# Redesigning an antibody against a Sphingomonas helix-turn-helix protein

The target, a helix-turn-helix domain-containing protein from Sphingomonas: MPDPITPEEFDALYIARVKALRQLRGMTAGQMSTLLGVPAERYRKYESRTPMPHALMEQFALITGVSVEFLLTGRRVAGKGPYPDVPGPHMIEQWRADRLANGGKSARKHD

The starting antibody Fv, numbered sequentially along each chain: VH: EVQLVESGGGLVKPGGSLKLSCAASGFTFSNYSMSWVRQSPEKRLEWVATISQGGGFTYYPDSVKGRFTISRDNAKNTLYLQMSSLRSDDTAIYYCTRTAIIDTPFDYWGQGTILTVSS VL: DIVVTQSPKFMSTSAGDRVSITCKARQDVGDDLNWYQQKPGQSPKLLIYRASNRYTGVPDRFTGSGSGTDFTLTISSVQSEDVADYFCQQDDNFPYTFGAGTKLELK

Predicted structure:
Amino acid sequence: MPDPITPEEFDALYIARVKALRQLRGMTAGQMSTLLGVPAERYRKYESRTPMPHALMEQFALITGVSVEFLLTGRRVAGKGPYPDVPGPHMIEQWRADRLANGGKSARKHD
Amino acid sequence: EVQLVESGGGLVKPGGSLKLSCAASGFTFSNYSMSWVRQSPEKRLEWVATISQGGGFTYYPDSVKGRFTISRDNAKNTLYLQMSSLRSDDTAIYYCTRTAIIDTPFDYWGQGTILTVSS
Amino acid sequence: DIVVTQSPKFMSTSAGDRVSITCKARQDVGDDLNWYQQKPGQSPKLLIYRASNRYTGVPDRFTGSGSGTDFTLTISSVQSEDVADYFCQQDDNFPYTFGAGTKLELK
Repeated sequence: MPDPITPEEFDALYIARVKALRQLRGMTAGQMSTLLGVPAERYRKYESRTPMPHALMEQFALITGVSVEFLLTGRRVAGKGPYPDVPGPHMIEQWRADRLANGGKSARKHD
Repeated sequence: EVQLVESGGGLVKPGGSLKLSCAASGFTFSNYSMSWVRQSPEKRLEWVATISQGGGFTYYPDSVKGRFTISRDNAKNTLYLQMSSLRSDDTAIYYCTRTAIIDTPFDYWGQGTILTVSS
Repeated sequence: DIVVTQSPKFMSTSAGDRVSITCKARQDVGDDLNWYQQKPGQSPKLLIYRASNRYTGVPDRFTGSGSGTDFTLTISSVQSEDVADYFCQQDDNFPYTFGAGTKLELK
């Protein structure tokens, strides 16, 4: 059985999923930040290094056409699709393997 | 070891068609978005197409939209680019590229296959 | 389209020099700016992603910096194996776009 997703891994997938969902809608970061009512500079951190806070999740999910549960977890439940092709827990084993193959020397910068 | 091997390039007359293939190995192909990027004789790089992991979403710049179709067969670990209505300015080396799972850069590139469009 | 403009187009330098290549995006791309190295006769290779993160195996003499519209790739001490074309590329939004490239040569 694969190891559980760590909190750091959960956040990395969530952050990547937020960016992917915006891009799939063909929206700029500025357009999304305007609809969410936050400064564009703050919104861009939600796509790169800071988990988007729960208070914005309902509006973001409405804009991007997914459930809050899918936004938060990225879980694909059998029989409940279709799901957009965005980062999620189904990718975790390949992501871990890629990090090990890289030897750990090229650490991802976390801000 | 990640490998991407392109094939199917050649010489085509203007207005012609050609289908490129890219054989992928060394990673779980179905977990990655895949792209084609071309390099002109002047060394200019241009993104040509991206396809999502499951093939449900495709993206193109205006320069090729309507003429090129990206597709994938995850059972065969193969990426395709069907090109039609070819023009002389489509002459380039065509690279198969993998999008990193997180942060989305083109993290692996094949060696490329050459398309020449000439009368 | 988000045009990214690279300068200089051509750079001739001596081994051991510090060099900088700049990339300017026409609009704010956050930190969604990548750098690629293409050595003669080879395919491009990822060098820097998300403005400042070195890809695996990239020597620490390569440093990416910047955000928003202005980005810089710095090589702190150029080596002979760094002779290459360098390209920036934004992936903030479609279409993904590349700079025109910078050719680095040694004197």

Every structure and binding outcome here was predicted by computer, not measured.

## Trial 1: heavy-chain I101->V, light-chain D28->P

The starting antibody was the first template. Its heavy-chain I101 rested against target M91 and Q94, while light-chain D28 held target R44 through a salt bridge and a backbone hydrogen bond. Carrying I101->V and D28->P, the binder was predicted to attach far less firmly.

No reliable pose emerged. Valine has a shorter reach, and proline lacks both the charge and the backbone NH, so either could have been responsible.

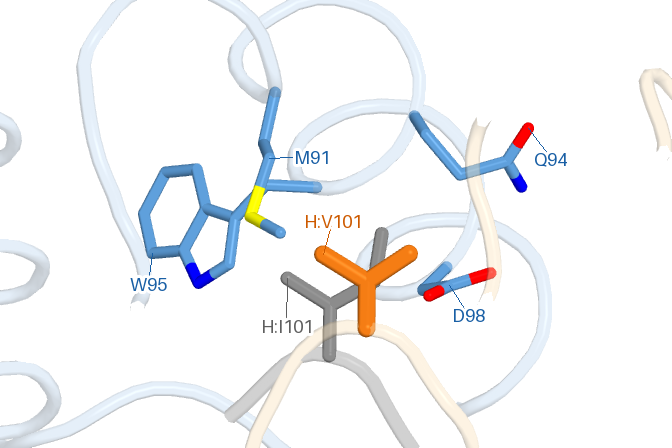
Heavy-chain I101->V near target M91, Q94 and W95, with the old side chain gray, the new one orange and target residues blue. In every panel, a dashed line is a polar contact in that particular model; the description keeps to bonds found in a majority of the models.

## Trial 2: heavy-chain S52->I, light-chain V29->W and T56->N

Heavy-chain S52 hydrogen-bonded to target D85, light-chain V29 grazed target R44, and light-chain T56 lay against target N102. The sequence containing these changes was predicted to bind more loosely.

Its placement was uncertain. One possible cost was the serine hydroxyl, a good partner for aspartate that isoleucine cannot supply.

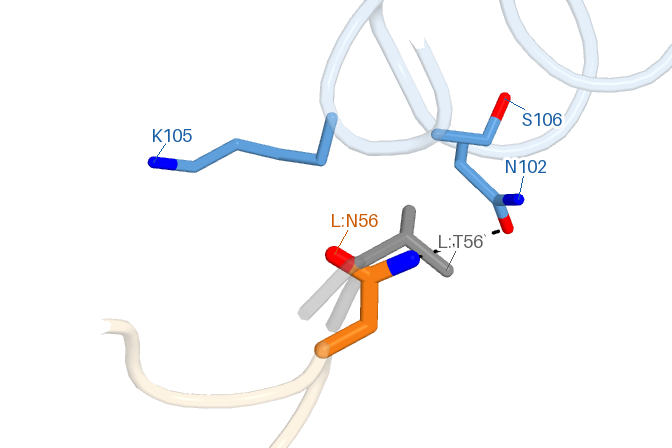
Light-chain T56->N near target N102, K105 and S106.

## Trial 3: heavy-chain G54->L and I101->M, light-chain G30->A

The backbone of heavy-chain G54 bonded to target D85, heavy-chain I101 touched target M91 and Q94, and light-chain G30 brushed target R44. What the three substitutions produced was much weaker predicted binding.

Without a dependable structure, the cause stayed open, though a greasy leucine may have been a poor neighbor for the charged D85.

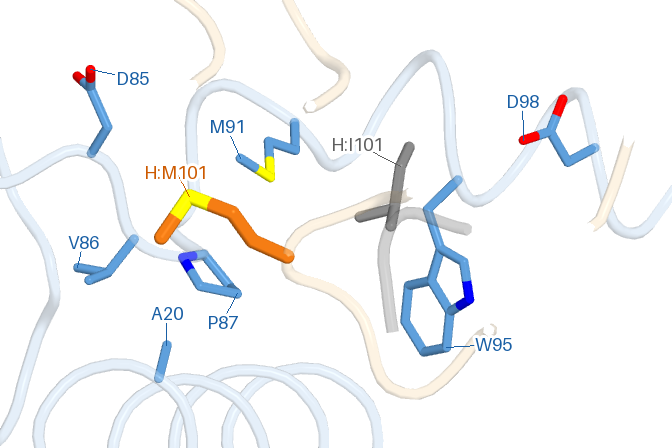
Heavy-chain I101->M, overlaid on the template's pose near target M91 and W95.

## Trial 4: light-chain D92->E

Light-chain D92, in CDR-L3, formed salt bridges with target R22 and R44 and backbone hydrogen bonds to R22 and Q23, while sitting near the like-charged E47. The D92->E variant's affinity was estimated to be lower than the template's.

The model could not place it convincingly. Glutamate keeps the charge but adds a carbon, suggesting that the two arginines needed the acid at a particular distance.

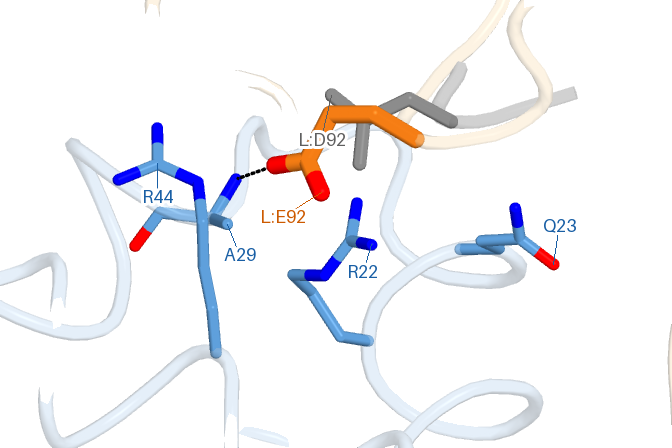
Light-chain D92->E near target R22, Q23 and R44.

## Trial 5: heavy-chain I101->E

Heavy-chain I101, in CDR-H3, leaned on target M91 and Q94. Given a glutamate there, the binder was expected to bind far less readily.

No trustworthy pose was found. A charge probably suited this partly hydrophobic surface poorly.

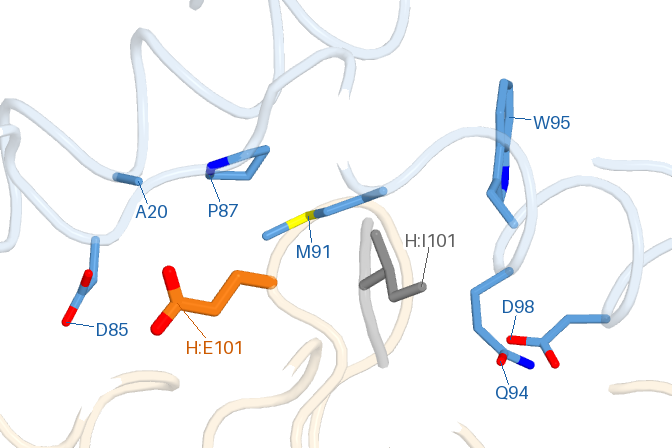
Heavy-chain I101->E, overlaid on the template's pose near target M91, Q94, W95 and D98.

## Trial 6: heavy-chain Q53->K and D103->W, light-chain D31->F

Heavy-chain Q53 lay against target D85 and M91, heavy-chain D103 had no stable partner, and light-chain D31 only skimmed target R49. In the predictions, this variant seemed to bind less strongly than the template.

Its position was unresolved, leaving no contacts to explain the loss.

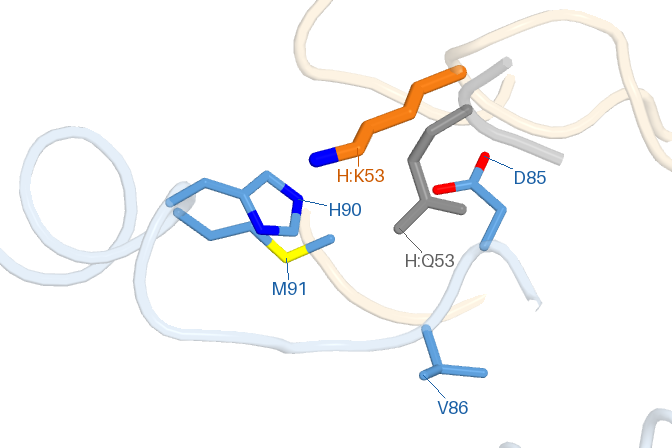
Heavy-chain Q53->K near target D85, V86, H90 and M91.

## Trial 7: light-chain G30->F and Y49->F

Light-chain G30 was in glancing contact with target R44, and light-chain Y49, in the framework, had no lasting contact. Carrying both phenylalanines, the binder was modelled as attaching much less firmly.

The complex was too uncertain to interpret. Replacing glycine may have strained CDR-L1, but the framework change could also have mattered.

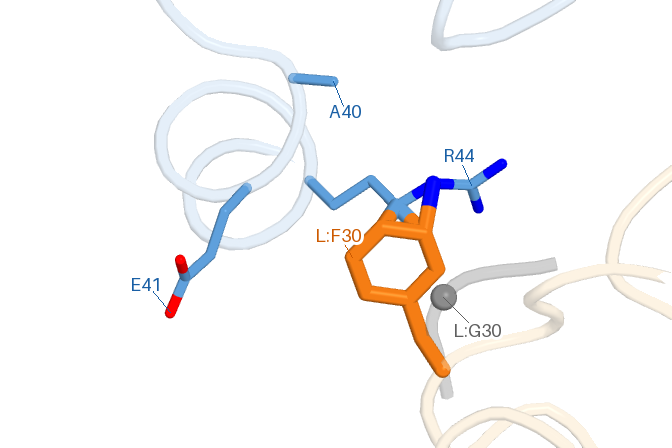
Light-chain G30->F near target A40, E41 and R44.

## Trial 8: heavy-chain F57->I, light-chain V29->T and D92->Y

Heavy-chain F57 rested on target P84, light-chain V29 grazed target R44, and light-chain D92 paired with target R22 and R44. The sequence containing these replacements was computed to bind far more loosely.

It had no well-defined pose. Tyrosine cannot form the aspartate's salt bridges, a plausible contributor to the loss.

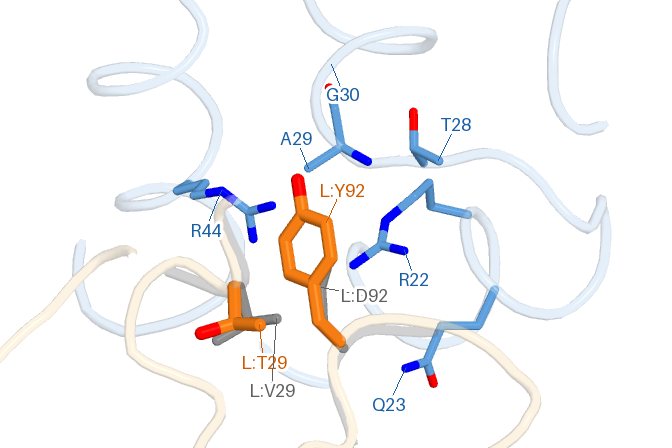
Light-chain D92->Y and V29->T, overlaid on the template's pose near target R22, Q23 and R44.

## Trial 9: heavy-chain I102->P, light-chain D92->E

Heavy-chain I102 nestled against target A16 and W95, while light-chain D92 bridged target R22 and R44. What this pair of changes produced was much weaker predicted binding.

The placement was again unreliable. D92->E alone had cost less, so proline probably added harm by bending CDR-H3 or giving up hydrophobic contact.

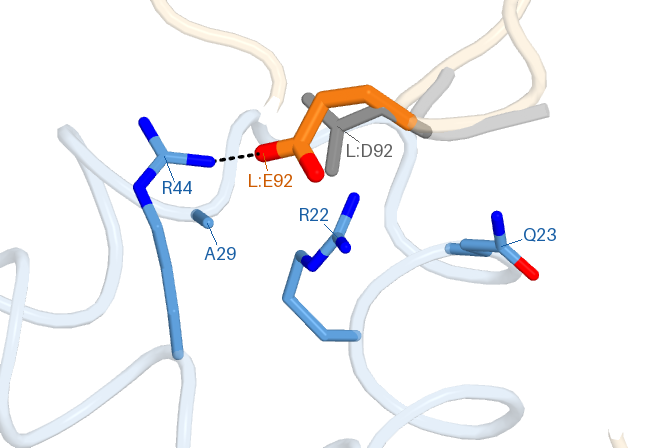
Light-chain D92->E near target R22, Q23, A29 and R44.

## Trial 10: heavy-chain N31->D, Q53->Y and G56->S

On the heavy chain, N31 brushed target H90, M91 and Q94, Q53 touched target D85 and M91, and G56 skimmed target D85. The triple variant's affinity was estimated to be higher than the template's, and it became the new template.

Heavy-chain Y53 spread across target D85, V86, H90 and M91, hydrogen-bonding to H90 and the V86 backbone. Heavy-chain S56 and the G55 backbone bonded to target D85, and heavy-chain D31 settled against target Q94, although light-chain T56 left target N102. The broad ring and extra bonds around D85 probably helped, but no change was tested alone.

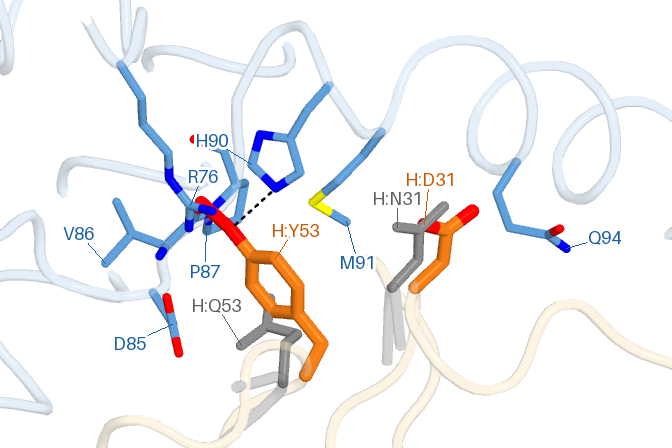
Heavy-chain Q53->Y and N31->D near target D85, V86, H90, M91 and Q94.

## Trial 11: heavy-chain T104->D

Heavy-chain T104, in CDR-H3, had no steady hold on the target. With aspartate in its place, the binder was predicted to bind far more readily, and the change was carried forward.

Heavy-chain D104 formed a salt bridge with target K19. Elsewhere on the heavy chain, R98 paired with target D98, D31 met target M91, and T28 gained a backbone bond to target Q94. Offering an acid to the lysine likely turned an idle position into an anchor and helped seat the other contacts.

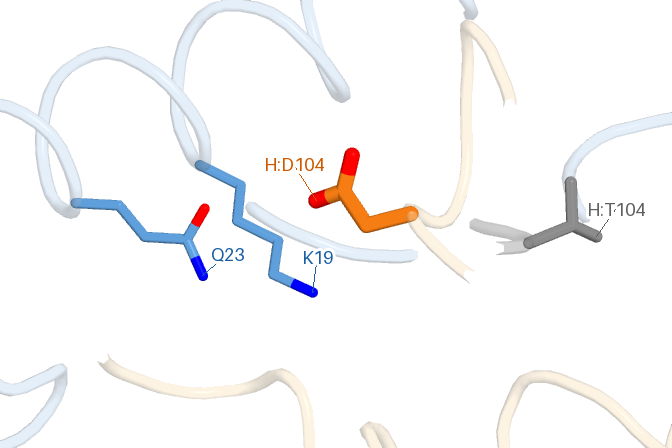
Heavy-chain T104->D near target K19 and Q23, with the old binder overlaid on the new pose.

## Trial 12: heavy-chain S33->Y

Heavy-chain S33, in CDR-H1, made no consistent target contact. The S33->Y variant seemed, by prediction, to bind much less strongly than the template.

No credible pose showed why. The ring may have been hard to accommodate among this template's particular neighboring residues.

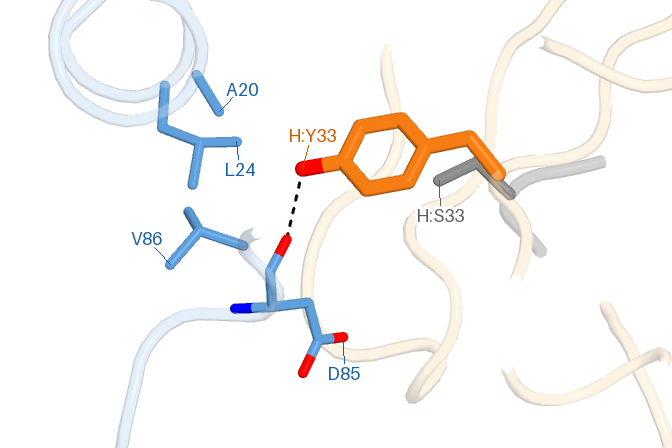
Heavy-chain S33->Y near target L24, D85 and V86.

## Trial 13: heavy-chain Y53->R and G55->Y, light-chain D32->I

Heavy-chain Y53 covered target D85, V86, H90 and M91 and hydrogen-bonded to R76, H90 and the V86 backbone. The heavy-chain G55 backbone bonded to target D85, and light-chain D32 paired with target K19 near E47. Carrying all three changes, the binder was expected to attach far less firmly.

Its pose was doubtful. Losing the aromatic ring, crowding the glycine turn or removing a partner for K19 could each have hurt.

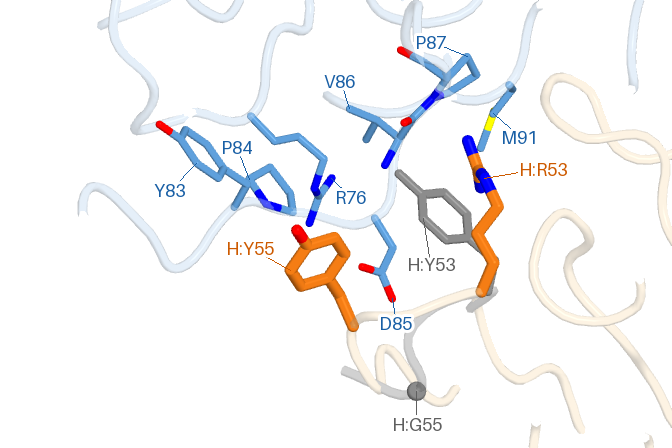
Heavy-chain Y53->R and G55->Y, overlaid on the template's pose near target R76, D85, V86 and M91.

## Trial 14: heavy-chain S33->Y and G54->S, light-chain V29->I

Heavy-chain S33 had no regular partner, heavy-chain G54 bonded to target D85 through its backbone, and light-chain V29 grazed target R44. The sequence containing these changes was predicted to bind more tightly and took over as the template.

Heavy-chain Y33 lay against target D85 and bonded to its backbone, while heavy-chain S54 added a side-chain bond to D85. Heavy-chain Y53 gained a backbone bond to D85 but gave up target R76, H90 and its bond to V86. Light-chain I29 still only grazed R44.

S33->Y alone had fared badly, so its effect apparently depended on its companions. S54, sharing the same target aspartate, was the likelier helper.

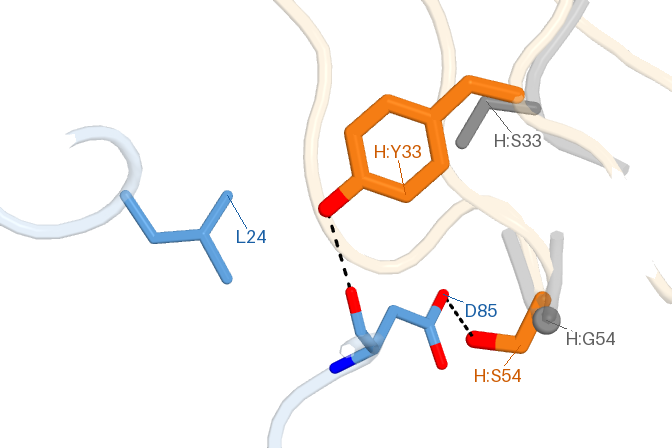
Heavy-chain G54->S and S33->Y near target L24 and D85.

## Trial 15: heavy-chain Y53->I, light-chain I29->E and N53->D

Heavy-chain Y53 covered target D85, V86 and M91, with a backbone bond to D85. Light-chain I29 brushed target R44, and light-chain N53 had no stable contact. What these substitutions produced was far weaker modelled binding.

No clear pose emerged. Isoleucine may have covered the patch less well than tyrosine, though the two new acids could share the blame.

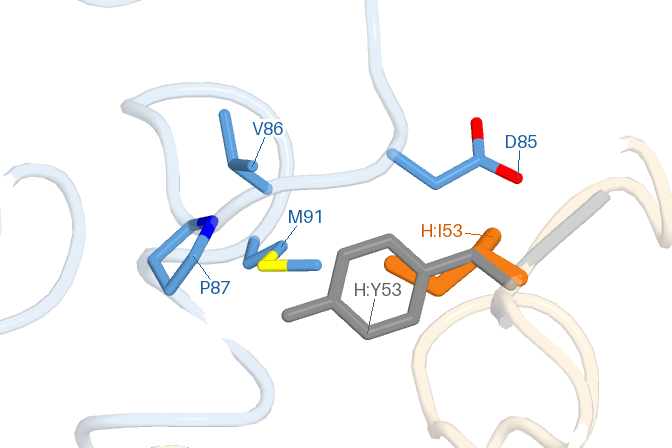
Heavy-chain Y53->I near target D85, V86, P87 and M91.

## Trial 16: heavy-chain S54->N and F57->Y, light-chain G30->T

Heavy-chain S54 bonded to target D85 through backbone and side chain, heavy-chain F57 now rested on target L24, and light-chain G30 skimmed target R44. This variant's affinity was estimated to be much lower than the template's.

The structure was too uncertain to single out a cause. Asparagine may have disturbed the close bonding around D85, and every variant replacing light-chain G30 had also fared poorly.

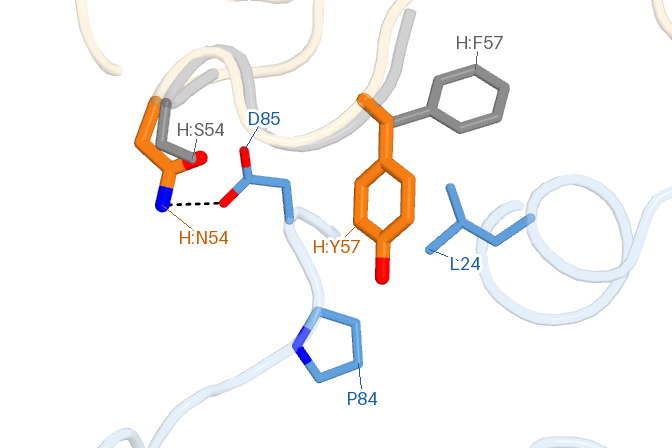
Heavy-chain F57->Y and S54->N near target L24, P84 and D85.

## Trial 17: heavy-chain D103->S and F106->L

In this template, heavy-chain D103 formed a salt bridge with target R108, while heavy-chain F106 had no persistent contact. With D103->S and F106->L, the binder was predicted to bind more readily, and it became the template.

Neither new residue held the target steadily. Target R108 also moved away from heavy-chain I102 and from the like-charged light-chain R50. Relief of that repulsion may have helped, but the contacts did not clearly explain the gain.

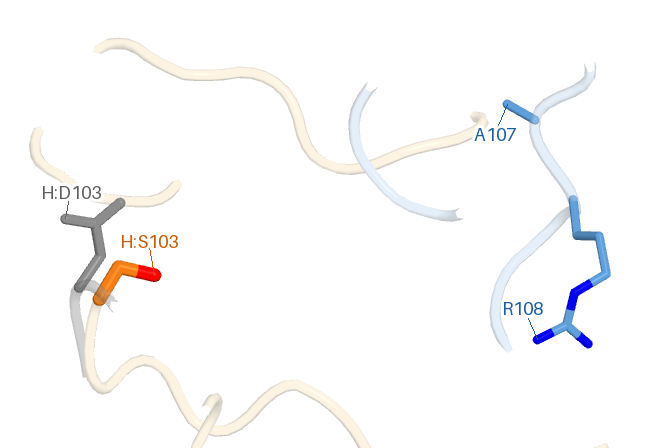
Heavy-chain D103->S near target A107 and R108.

## Trial 18: heavy-chain Y32->T, R98->Q and I102->V

On the heavy chain, Y32 hydrogen-bonded to target Q94 and D98, R98 formed a salt bridge with target D98, and I102 lay against target L13 and W95. In the models, the variant seemed to bind less strongly than the template.

The pose shifted. Heavy-chain T32 and V102 had no steady contacts, and Q98 only brushed target D98. Heavy-chain I101 lost target M91, Q94 and W95, although heavy-chain L106 reached target D98. Together, the smaller side chains and lost charge probably loosened the grip on this helix.

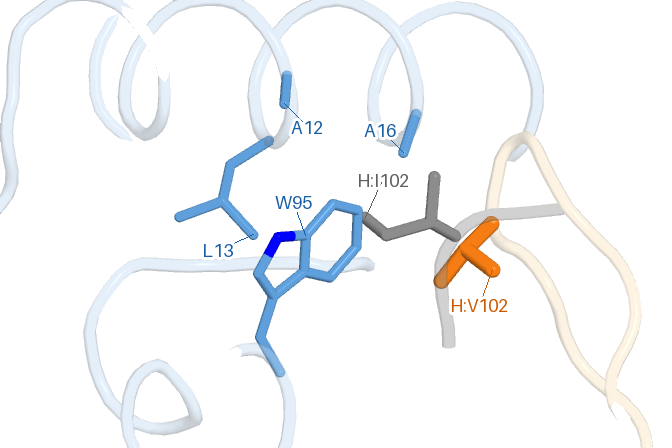
Heavy-chain I102->V near target A12, L13, A16 and W95.

## The final design

The best design overall came from trial 17: VH: EVQLVESGGGLVKPGGSLKLSCAASGFTFSDYYMSWVRQSPEKRLEWVATISYSGSFTYYPDSVKGRFTISRDNAKNTLYLQMSSLRSDDTAIYYCTRTAIISDPLDYWGQGTILTVSS VL: DIVVTQSPKFMSTSAGDRVSITCKARQDIGDDLNWYQQKPGQSPKLLIYRASNRYTGVPDRFTGSGSGTDFTLTISSVQSEDVADYFCQQDDNFPYTFGAGTKLELK

It carried heavy-chain N31->D, S33->Y, Q53->Y, G54->S, G56->S, D103->S, T104->D and F106->L, plus light-chain V29->I. It was predicted to bind far more strongly than the starting antibody, with a confidently modelled interface.

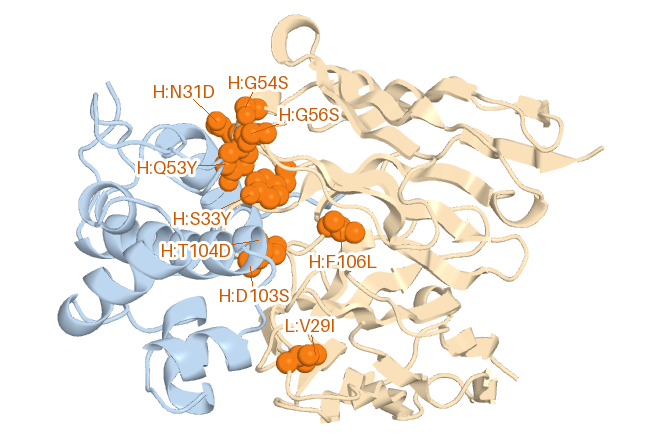
The final complex, with the target pale blue, the binder pale orange and side chains that differ from the start as orange spheres.

## What this target wants

The predictions favored well-placed acids facing the target's basic residues. Heavy-chain D104 and light-chain D32 and D91 met target K19, light-chain D92 met R22 and R44, and light-chain D28 and D31 met R44 and R49, respectively. The clearest single gain came from heavy-chain T104->D.

Around target D85, the models favored small hydrogen-bond donors, serines at heavy-chain 52, 54 and 56, flanked by tyrosines at 33 and 53. Along target M91 to D98, they favored hydrophobic isoleucines at heavy-chain 101 and 102, with heavy-chain Y32 bonding to Q94 and D98 and heavy-chain R98 supplying a positive charge.

The predictions argued against an acid at heavy-chain 101, a longer acid at light-chain 92, and heavy-chain Y33 without its accompanying changes. Replacing light-chain G30, putting proline in the contact loops and trimming the side chains that held target Q94, W95 and D98 also looked unfavorable, though these were only tried in combinations.